The target is a DUF503 domain-containing protein from Armatimonadota.

Target sequence: MHIGTLTIVLYLHDTESLKDKRQIIKSLIETTRNKFNISIAEIDDLDKWRKATLGVACVANEVAHVNRVLDKVLDVIESNPAVDVGEVALEML

Starting binder, a 126-residue nanobody (VHH): EVQLVESGGGLVQPGGSLRLSCAASGRPLSRNAMAWYRQAPGKGRELVAGILRSGGTNYADSVKGRFTISRDNAKNTLYLQMNSLRPEDTAVYYCVAARFVYMDGTIDPDGAGTYWGQGTLVTVSS

The predicted pose of the binder on its target:
Amino acid sequence: MHIGTLTIVLYLHDTESLKDKRQIIKSLIETTRNKFNISIAEIDDLDKWRKATLGVACVANEVAHVNRVLDKVLDVIESNPAVDVGEVALEML
Amino acid sequence: EVQLVESGGGLVQPGGSLRLSCAASGRPLSRNAMAWYRQAPGKGRELVAGILRSGGTNYADSVKGRFTISRDNAKNTLYLQMNSLRPEDTAVYYCVAARFVYMDGTIDPDGAGTYWGQGTLVTVSS
């Protein structure tokens, strides 16, 4: 059993309120969760309207599969025009 | 996909300076942690300098104070300014881009999402 995680820092440069940020982040999380068999949530910077930190977890029977899923998850998040991806940290548990 | 092309290597005397450049294409280098690695004859690859997406930098102890990593996201180019060069700095220098870092900020040189240039030779000799 292999568990991989991503910690993803996001910047939102065009938001004008915390409500705007939360709508964008909720949509991003929901879209990503629907495409992949993963756990995903905002885990830090909840009170910031121009920054968010997401956590992603994937479980599989092979490290290569976990890496492949997390790589595709990052592609989906990076393709969203409402966010700029900052630091991305990977951990294999 | 990221393609990386290094330039700026050459022959230089001890105490001299060189500036290496790495042109990135395919994806913006701003979406990667970037690094310079080097491989001296008969030795393994070693990290020289790294720069995170955030701009945070790190250096090998052997080059601290002499080398400076920087990038220009508008030009999609990574740089390594090398000052006070020594014969032991002789190596092939590689530009490296990584989508992921470990929690300690380090790159897995063999990991998925890690891309390598072909290298540029730096020779420091009197």

The site on the target combines a helical face (N67, L70, D71, L74, D75, E78) with strand residues L6, T7 and V85 to E91. Numbering is sequential along each chain and follows no antibody scheme. All structures and binding outcomes here are predicted, not measured. Each mutant is built on and compared with the baseline, the best design so far, and substitutions always refer to the binder.

The first mutant carries Y102D and M103T in CDR3, and on this prediction it binds more weakly. Two large, mostly hydrophobic side chains become smaller and polar. Neither the start nor the mutant has a reliable pose, so contacts cannot explain the loss.

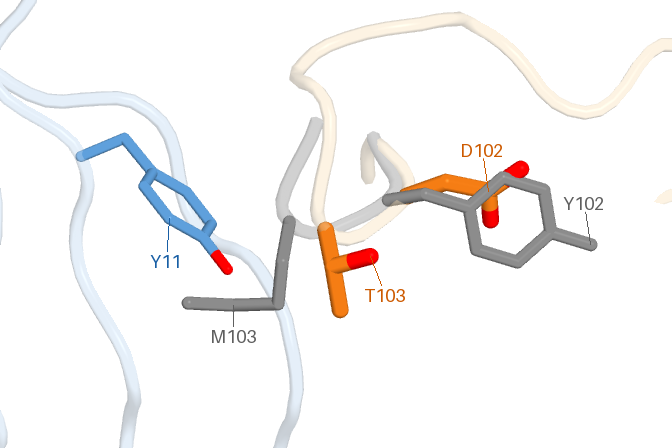
Y102D and M103T near target Y11, with the old binder laid onto the new pose and, as in all close-ups, old side chains gray, new ones orange and target residues blue. These views use one predicted model apiece and draw its polar contacts as dashes; the text counts only contacts that most of the models share.

For R27N in CDR1 with R53H in CDR2, the direction of predicted binding is downward. The pose remains uncertain. Losing two positive charges may be unhelpful at an acidic site, but that is an inference from chemistry alone.

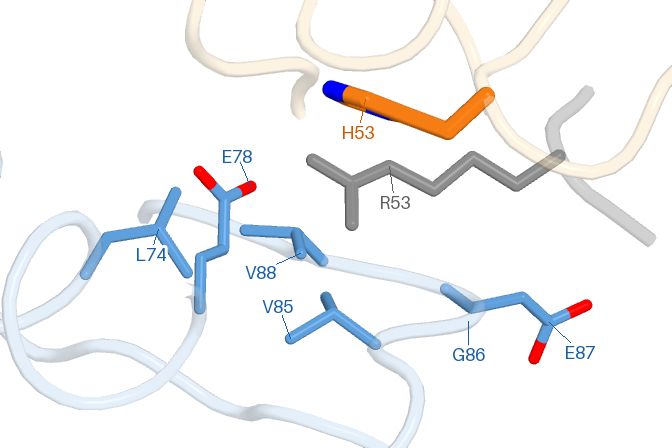
R53H with target L74, E78 and V85 to V88.

Next to the baseline, the CDR3 mutant R99N is expected to bind worse. This lone substitution shows a preference for arginine over the shorter, neutral asparagine, though no dependable pose identifies its partners.

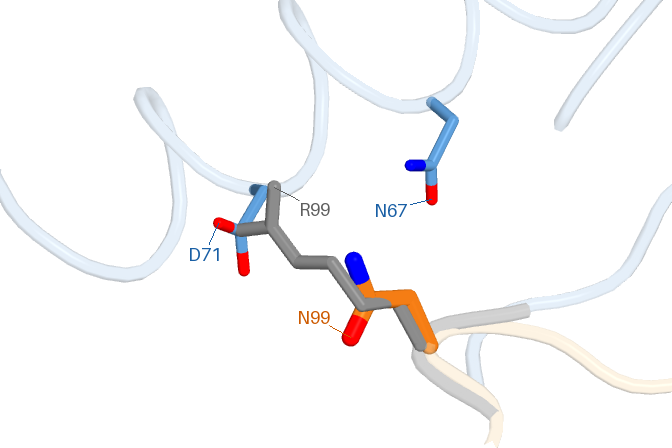
R99N with target N67 and D71, the old binder laid onto the new pose.

N32F in CDR1 with L52F in CDR2 leaves predicted binding about the same. The two added aromatic rings do not settle the nanobody into a clear position, and the start remains the baseline.

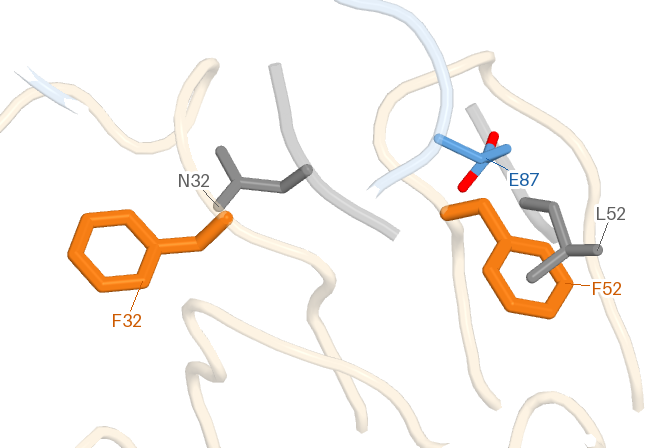
N32F and L52F with target E87.

R31K in CDR1 with G105L in CDR3 moves computed binding upward, and both are carried forward. A credible pose now appears, in which binder K31 only grazes target E78 and binder L105 has no consistent partner. These contacts do not explain the gain, and neither substitution can be credited alone.

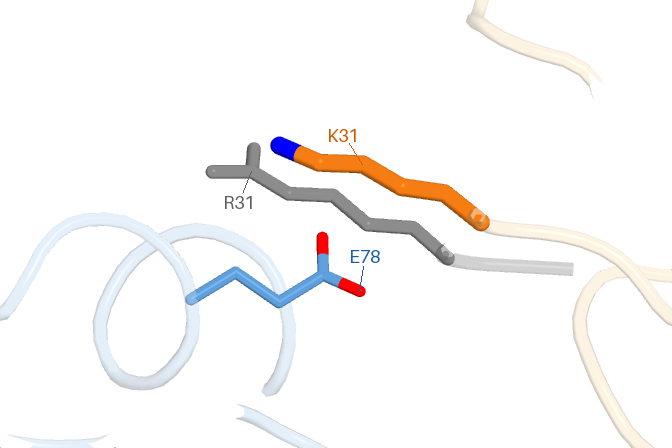
R31K with target E78.

Compared with this new baseline, the R27H and R99Y mutant is predicted to bind far worse. In the baseline, binder R27 forms a salt bridge with target E78. Binder R99 forms salt bridges with target D71, D75 and E78, hydrogen bonds to the D71 backbone, and rests against D71 and L74. The mutant has no reliable pose, plausibly because the acidic helix loses two positive partners.

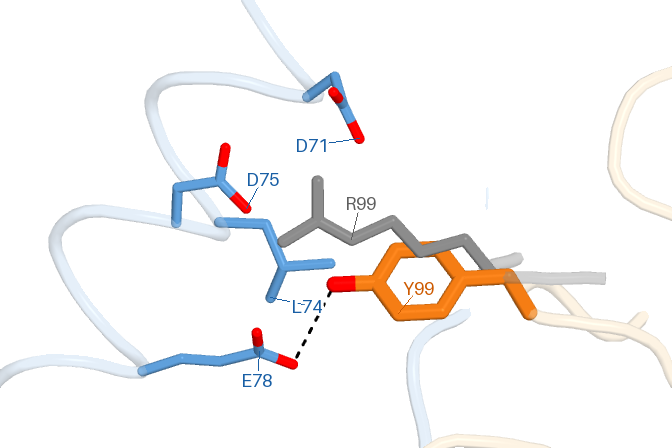
R99Y with target D71, L74, D75 and E78.

R99Y paired with A112Y, also in CDR3, would make binding much weaker on this prediction. The pose again becomes uncertain. Tyrosine cannot replace the salt bridges of R99, and it may be too bulky where the small A112 meets target N67. The two effects cannot be separated.

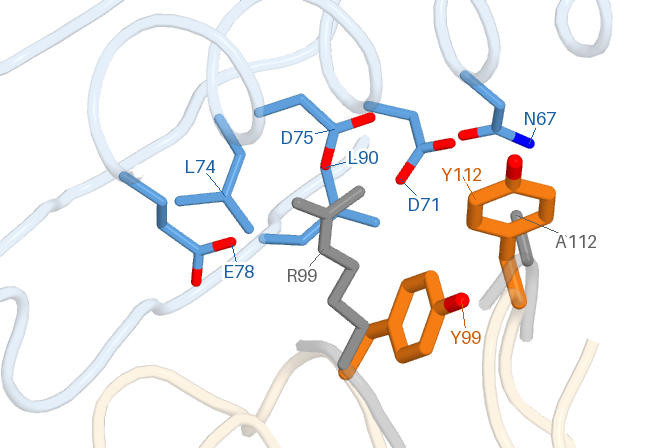
R99Y and A112Y with target N67, D71, L74, D75, E78 and L90.

With R53N alone, modelled binding falls steeply. Binder R53 links both parts of the site, forming a salt bridge to helix residue E78 while lying against strand residues G86 and E87 and hydrogen bonding to the G86 backbone. Asparagine yields no dependable pose, probably for lack of reach and charge.

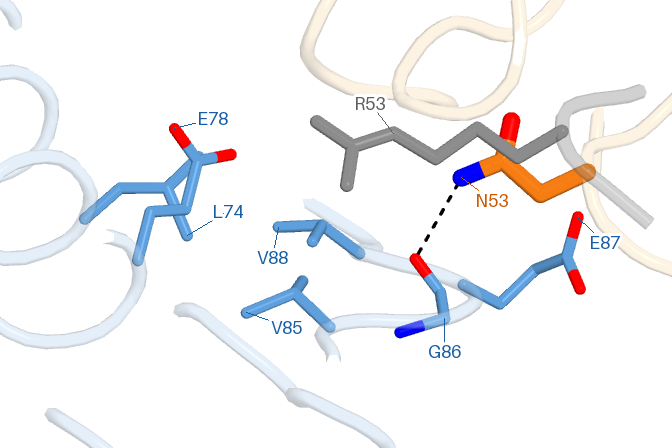
R53N with target L74, E78 and V85 to V88.

The R27L and R99F mutant is expected to bind far worse than the baseline. Hydrophobic side chains replace two arginines that pair with the helix carboxylates, and the binder can no longer be placed with confidence. Phenylalanine could in principle suit target L74, but apparently nothing offsets the lost salt bridges.

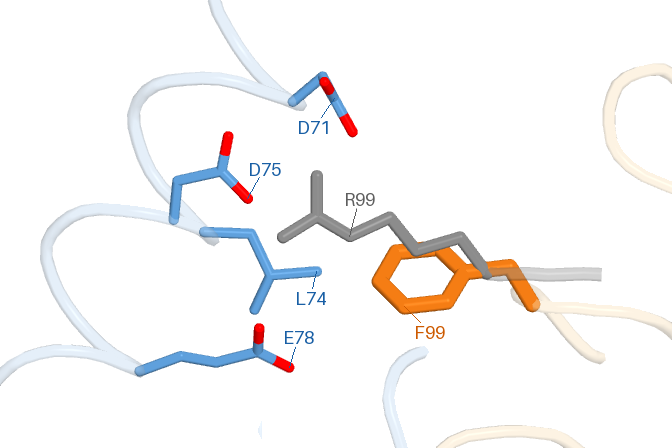
R99F with target D71, L74, D75 and E78.

R53L makes predicted binding much weaker. Leucine offers nonpolar bulk, but cannot reproduce the arginine's salt bridge to target E78 or its hydrogen bond to G86, and no clear pose results. Packing alone seems insufficient here.

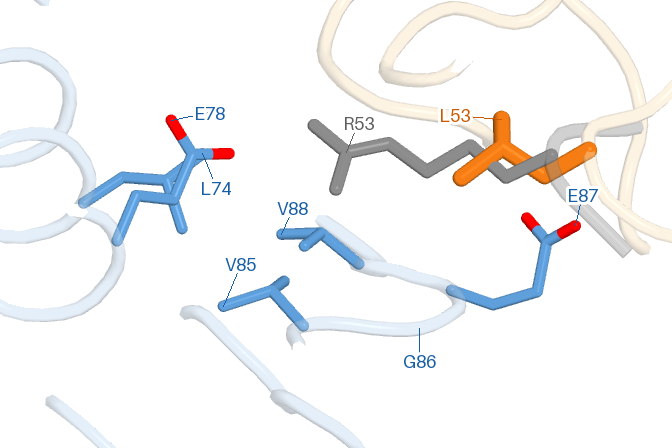
R53L with target L74, E78 and V85 to V88.

For A112P, the direction of computed binding is sharply upward, and this mutant becomes the baseline. Alanine touches only target N67, whereas proline keeps that contact and also reaches target L90. The extra hydrophobic packing is a likely cause, and the ring may also stiffen CDR3 in a suitable shape.

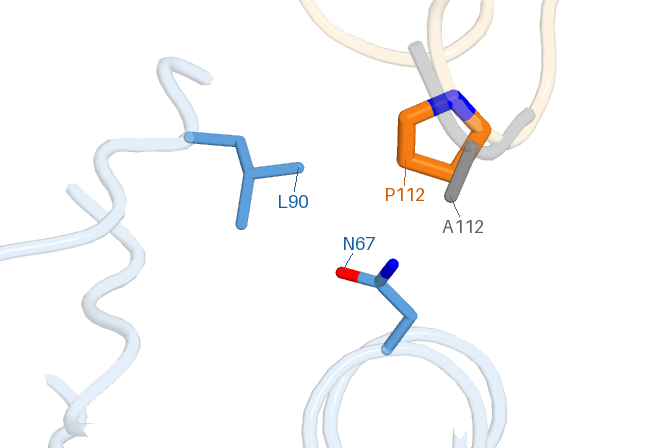
A112P with target N67 and L90.

Next to that baseline, R53K with F100H in CDR3 is predicted to bind far worse. Binder F100 sits among target L6, L74, V88 and L90, a hydrophobic patch that probably suits the more polar histidine poorly. Binder R53 now also has a backbone hydrogen bond to target E87, and lysine keeps its charge without its reach or forked head group. The pose becomes unreliable, and either substitution could be responsible.

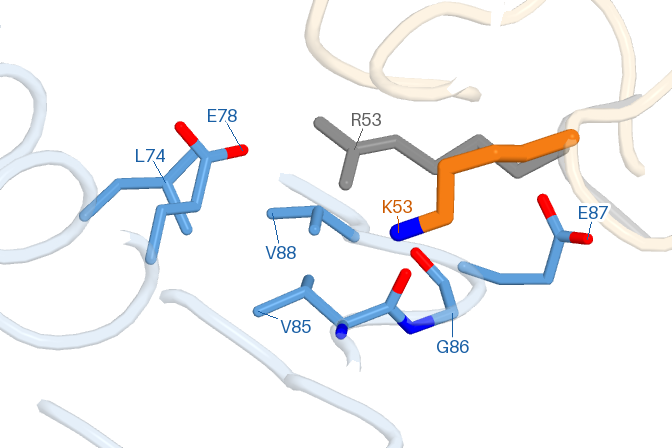
R53K with target L74, E78 and V85 to V88, the mutant laid onto the earlier design's pose.

R53A with F100I would, as modelled, make binding much weaker. Alanine removes the side chain that reaches target E78 and G86, while isoleucine offers the hydrophobic patch a smaller, branched shape in place of a ring. No trustworthy pose remains. Since replacing R53 alone is already costly, this says little about isoleucine.

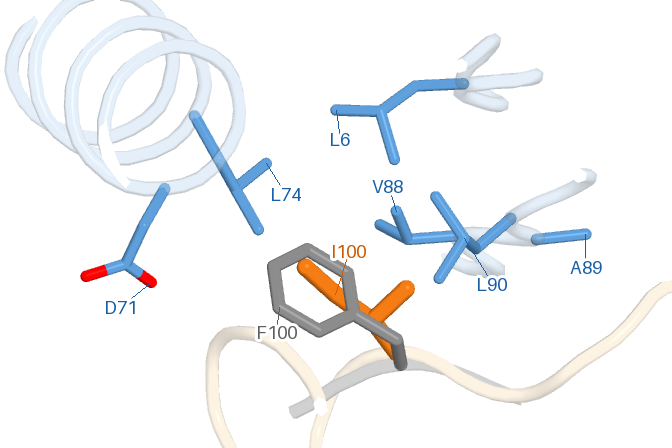
F100I with target L6, D71, L74 and V88 to L90.

F100Y with its neighbor V101L sends predicted binding strongly upward, and both join the baseline. Binder Y100 keeps the ring's contacts with target L6, L74, V88 and L90, and adds packing and a hydrogen bond to D71. Binder L101 retains valine's backbone-to-backbone hydrogen bonds with target V88 and L90 but loses its contact with A89. The tyrosine hydroxyl is an appealing explanation, although this pair does not isolate it.

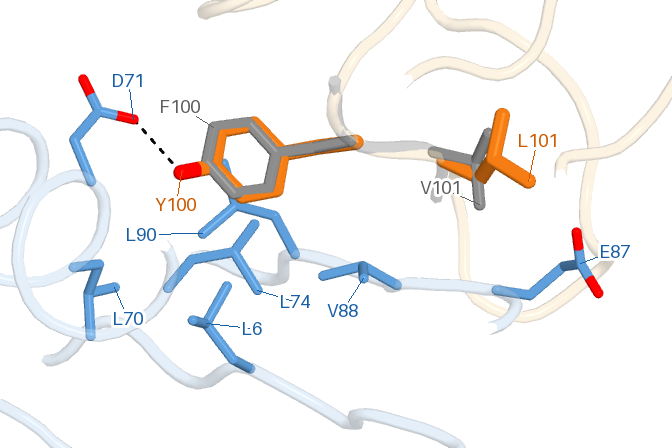
F100Y and V101L with target L6, L70, D71, L74, E87, V88 and L90.

Against the updated baseline, R99W is computed to bind far worse. Tryptophan lies against target D71 and L74, but the salt bridges to D71, D75 and E78 disappear, as does the hydrogen bond to the D71 backbone. Binder R53 gains packing against target E87. With the pose still defined, this is the clearest sign that position 99 needs arginine's polar interactions as well as bulk.

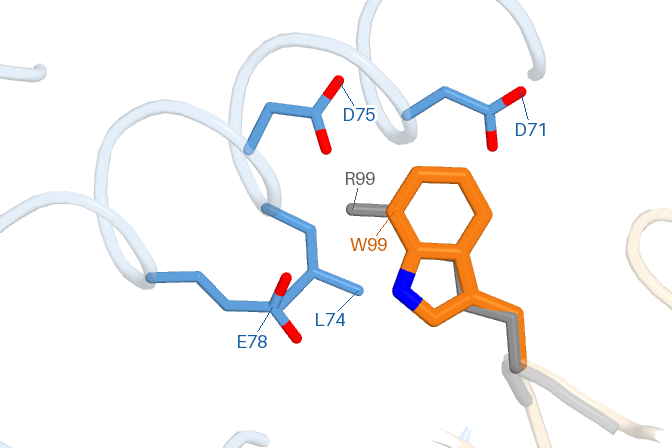
R99W with target D71, L74, D75 and E78.

L52I and S54G, both in CDR2, make binding weaker on this prediction. Isoleucine touches target E87 as leucine does. Glycine keeps the backbone hydrogen bond to E87 but lacks the one from serine's hydroxyl, and binder M103 loses contact with target A89. The missing hydroxyl may account for the decline, though L52I could contribute.

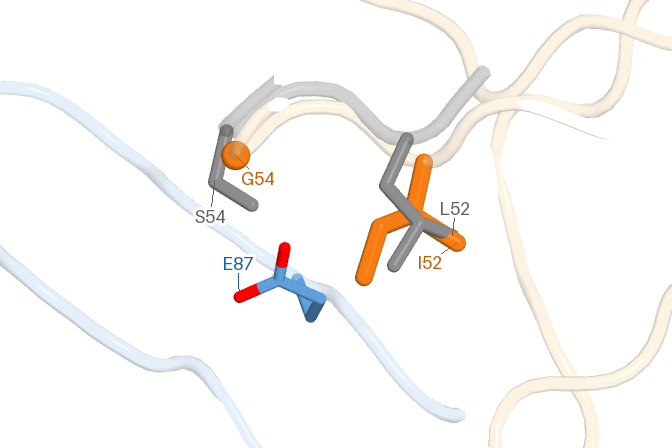
L52I and S54G with target E87.

With R53Y and Y102M, expected binding goes down. Binder Y53 lies against target Y11, V85 and G86 and keeps the backbone hydrogen bond to E87, but gives up the E78 salt bridge and G86 hydrogen bond. Position 102 stays marginal, brushing target A89 before and both A89 and L90 after. Elsewhere, binder R99 loses its hydrogen bond to the D71 backbone, binder M103 trades target A89 for E91, and binder L101 replaces L105 against E87. The new packing apparently does not repay the lost polar bonds.

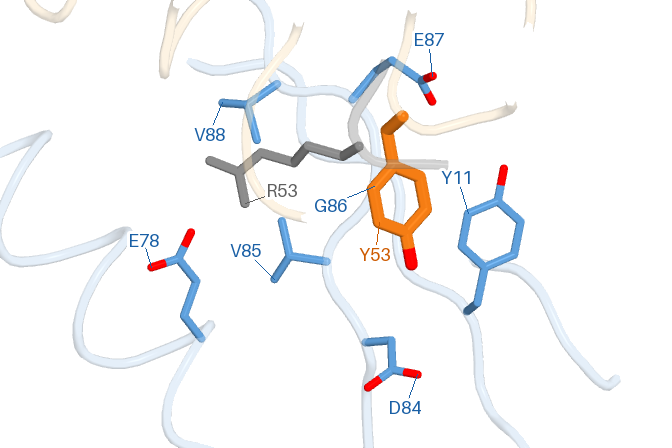
R53Y with target Y11, E78 and D84 to V88.

The L52F and Y100F mutant is predicted to bind far worse than the baseline. Binder F52 still touches target E87, and binder F100 keeps all of tyrosine's packing partners but loses the hydrogen bond to D71. Binder M103 shifts from target A89 to E91. This supports a role for the hydroxyl, although a cost from the larger residue at 52 cannot be excluded.

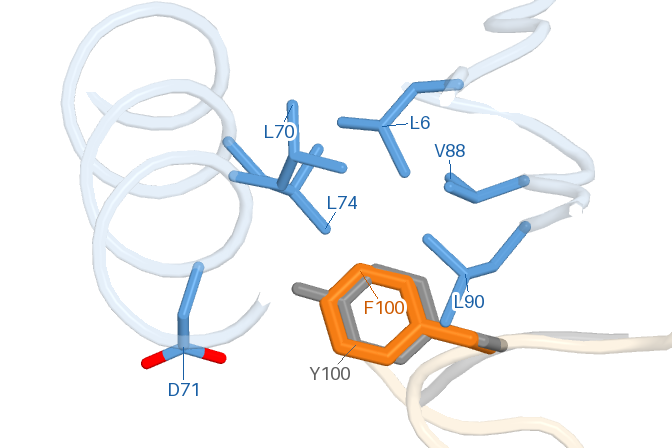
Y100F with target L6, L70, D71, L74, V88 and L90.

The best design overall carries R31K, F100Y, V101L, G105L and A112P. It has a confidently modelled interface and is predicted to bind far better than the start.

Final sequence: EVQLVESGGGLVQPGGSLRLSCAASGRPLSKNAMAWYRQAPGKGRELVAGILRSGGTNYADSVKGRFTISRDNAKNTLYLQMNSLRPEDTAVYYCVAARYLYMDLTIDPDGPGTYWGQGTLVTVSS

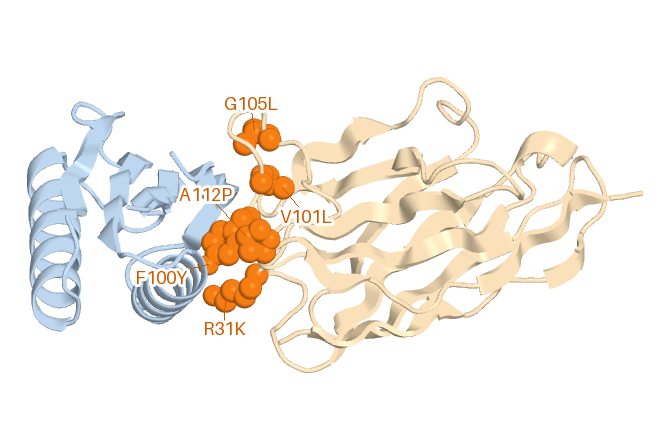
The whole final complex, with the target pale blue, the binder pale orange and side chains that differ from the start as orange spheres.

The predictions favor a binder that meets the target's acidic helix with arginines. Binder R99 engages D71, D75 and E78, and binder R53 joins E78 to the strand backbone at G86. Single substitutions support both. Binder R27 also pairs with E78, though it is only tested alongside other changes. For the hydrophobic patch of target L6, L74, V88 and L90, the favored design has tyrosine at 100, whose hydroxyl reaches D71, and proline at 112, against N67 and L90. Along the target strand, it pairs the backbone of binder residue 101 with V88 and L90, and offers E87 a leucine at 52 and a serine hydroxyl at 54.

The changes to avoid are neutral replacements for R53 or R99, even large aromatic ones that preserve packing. With less certainty, since the evidence comes from paired substitutions, the predictions also disfavor lysine at 53, histidine or isoleucine at 100, and removal of the hydroxyls at 54 and 100.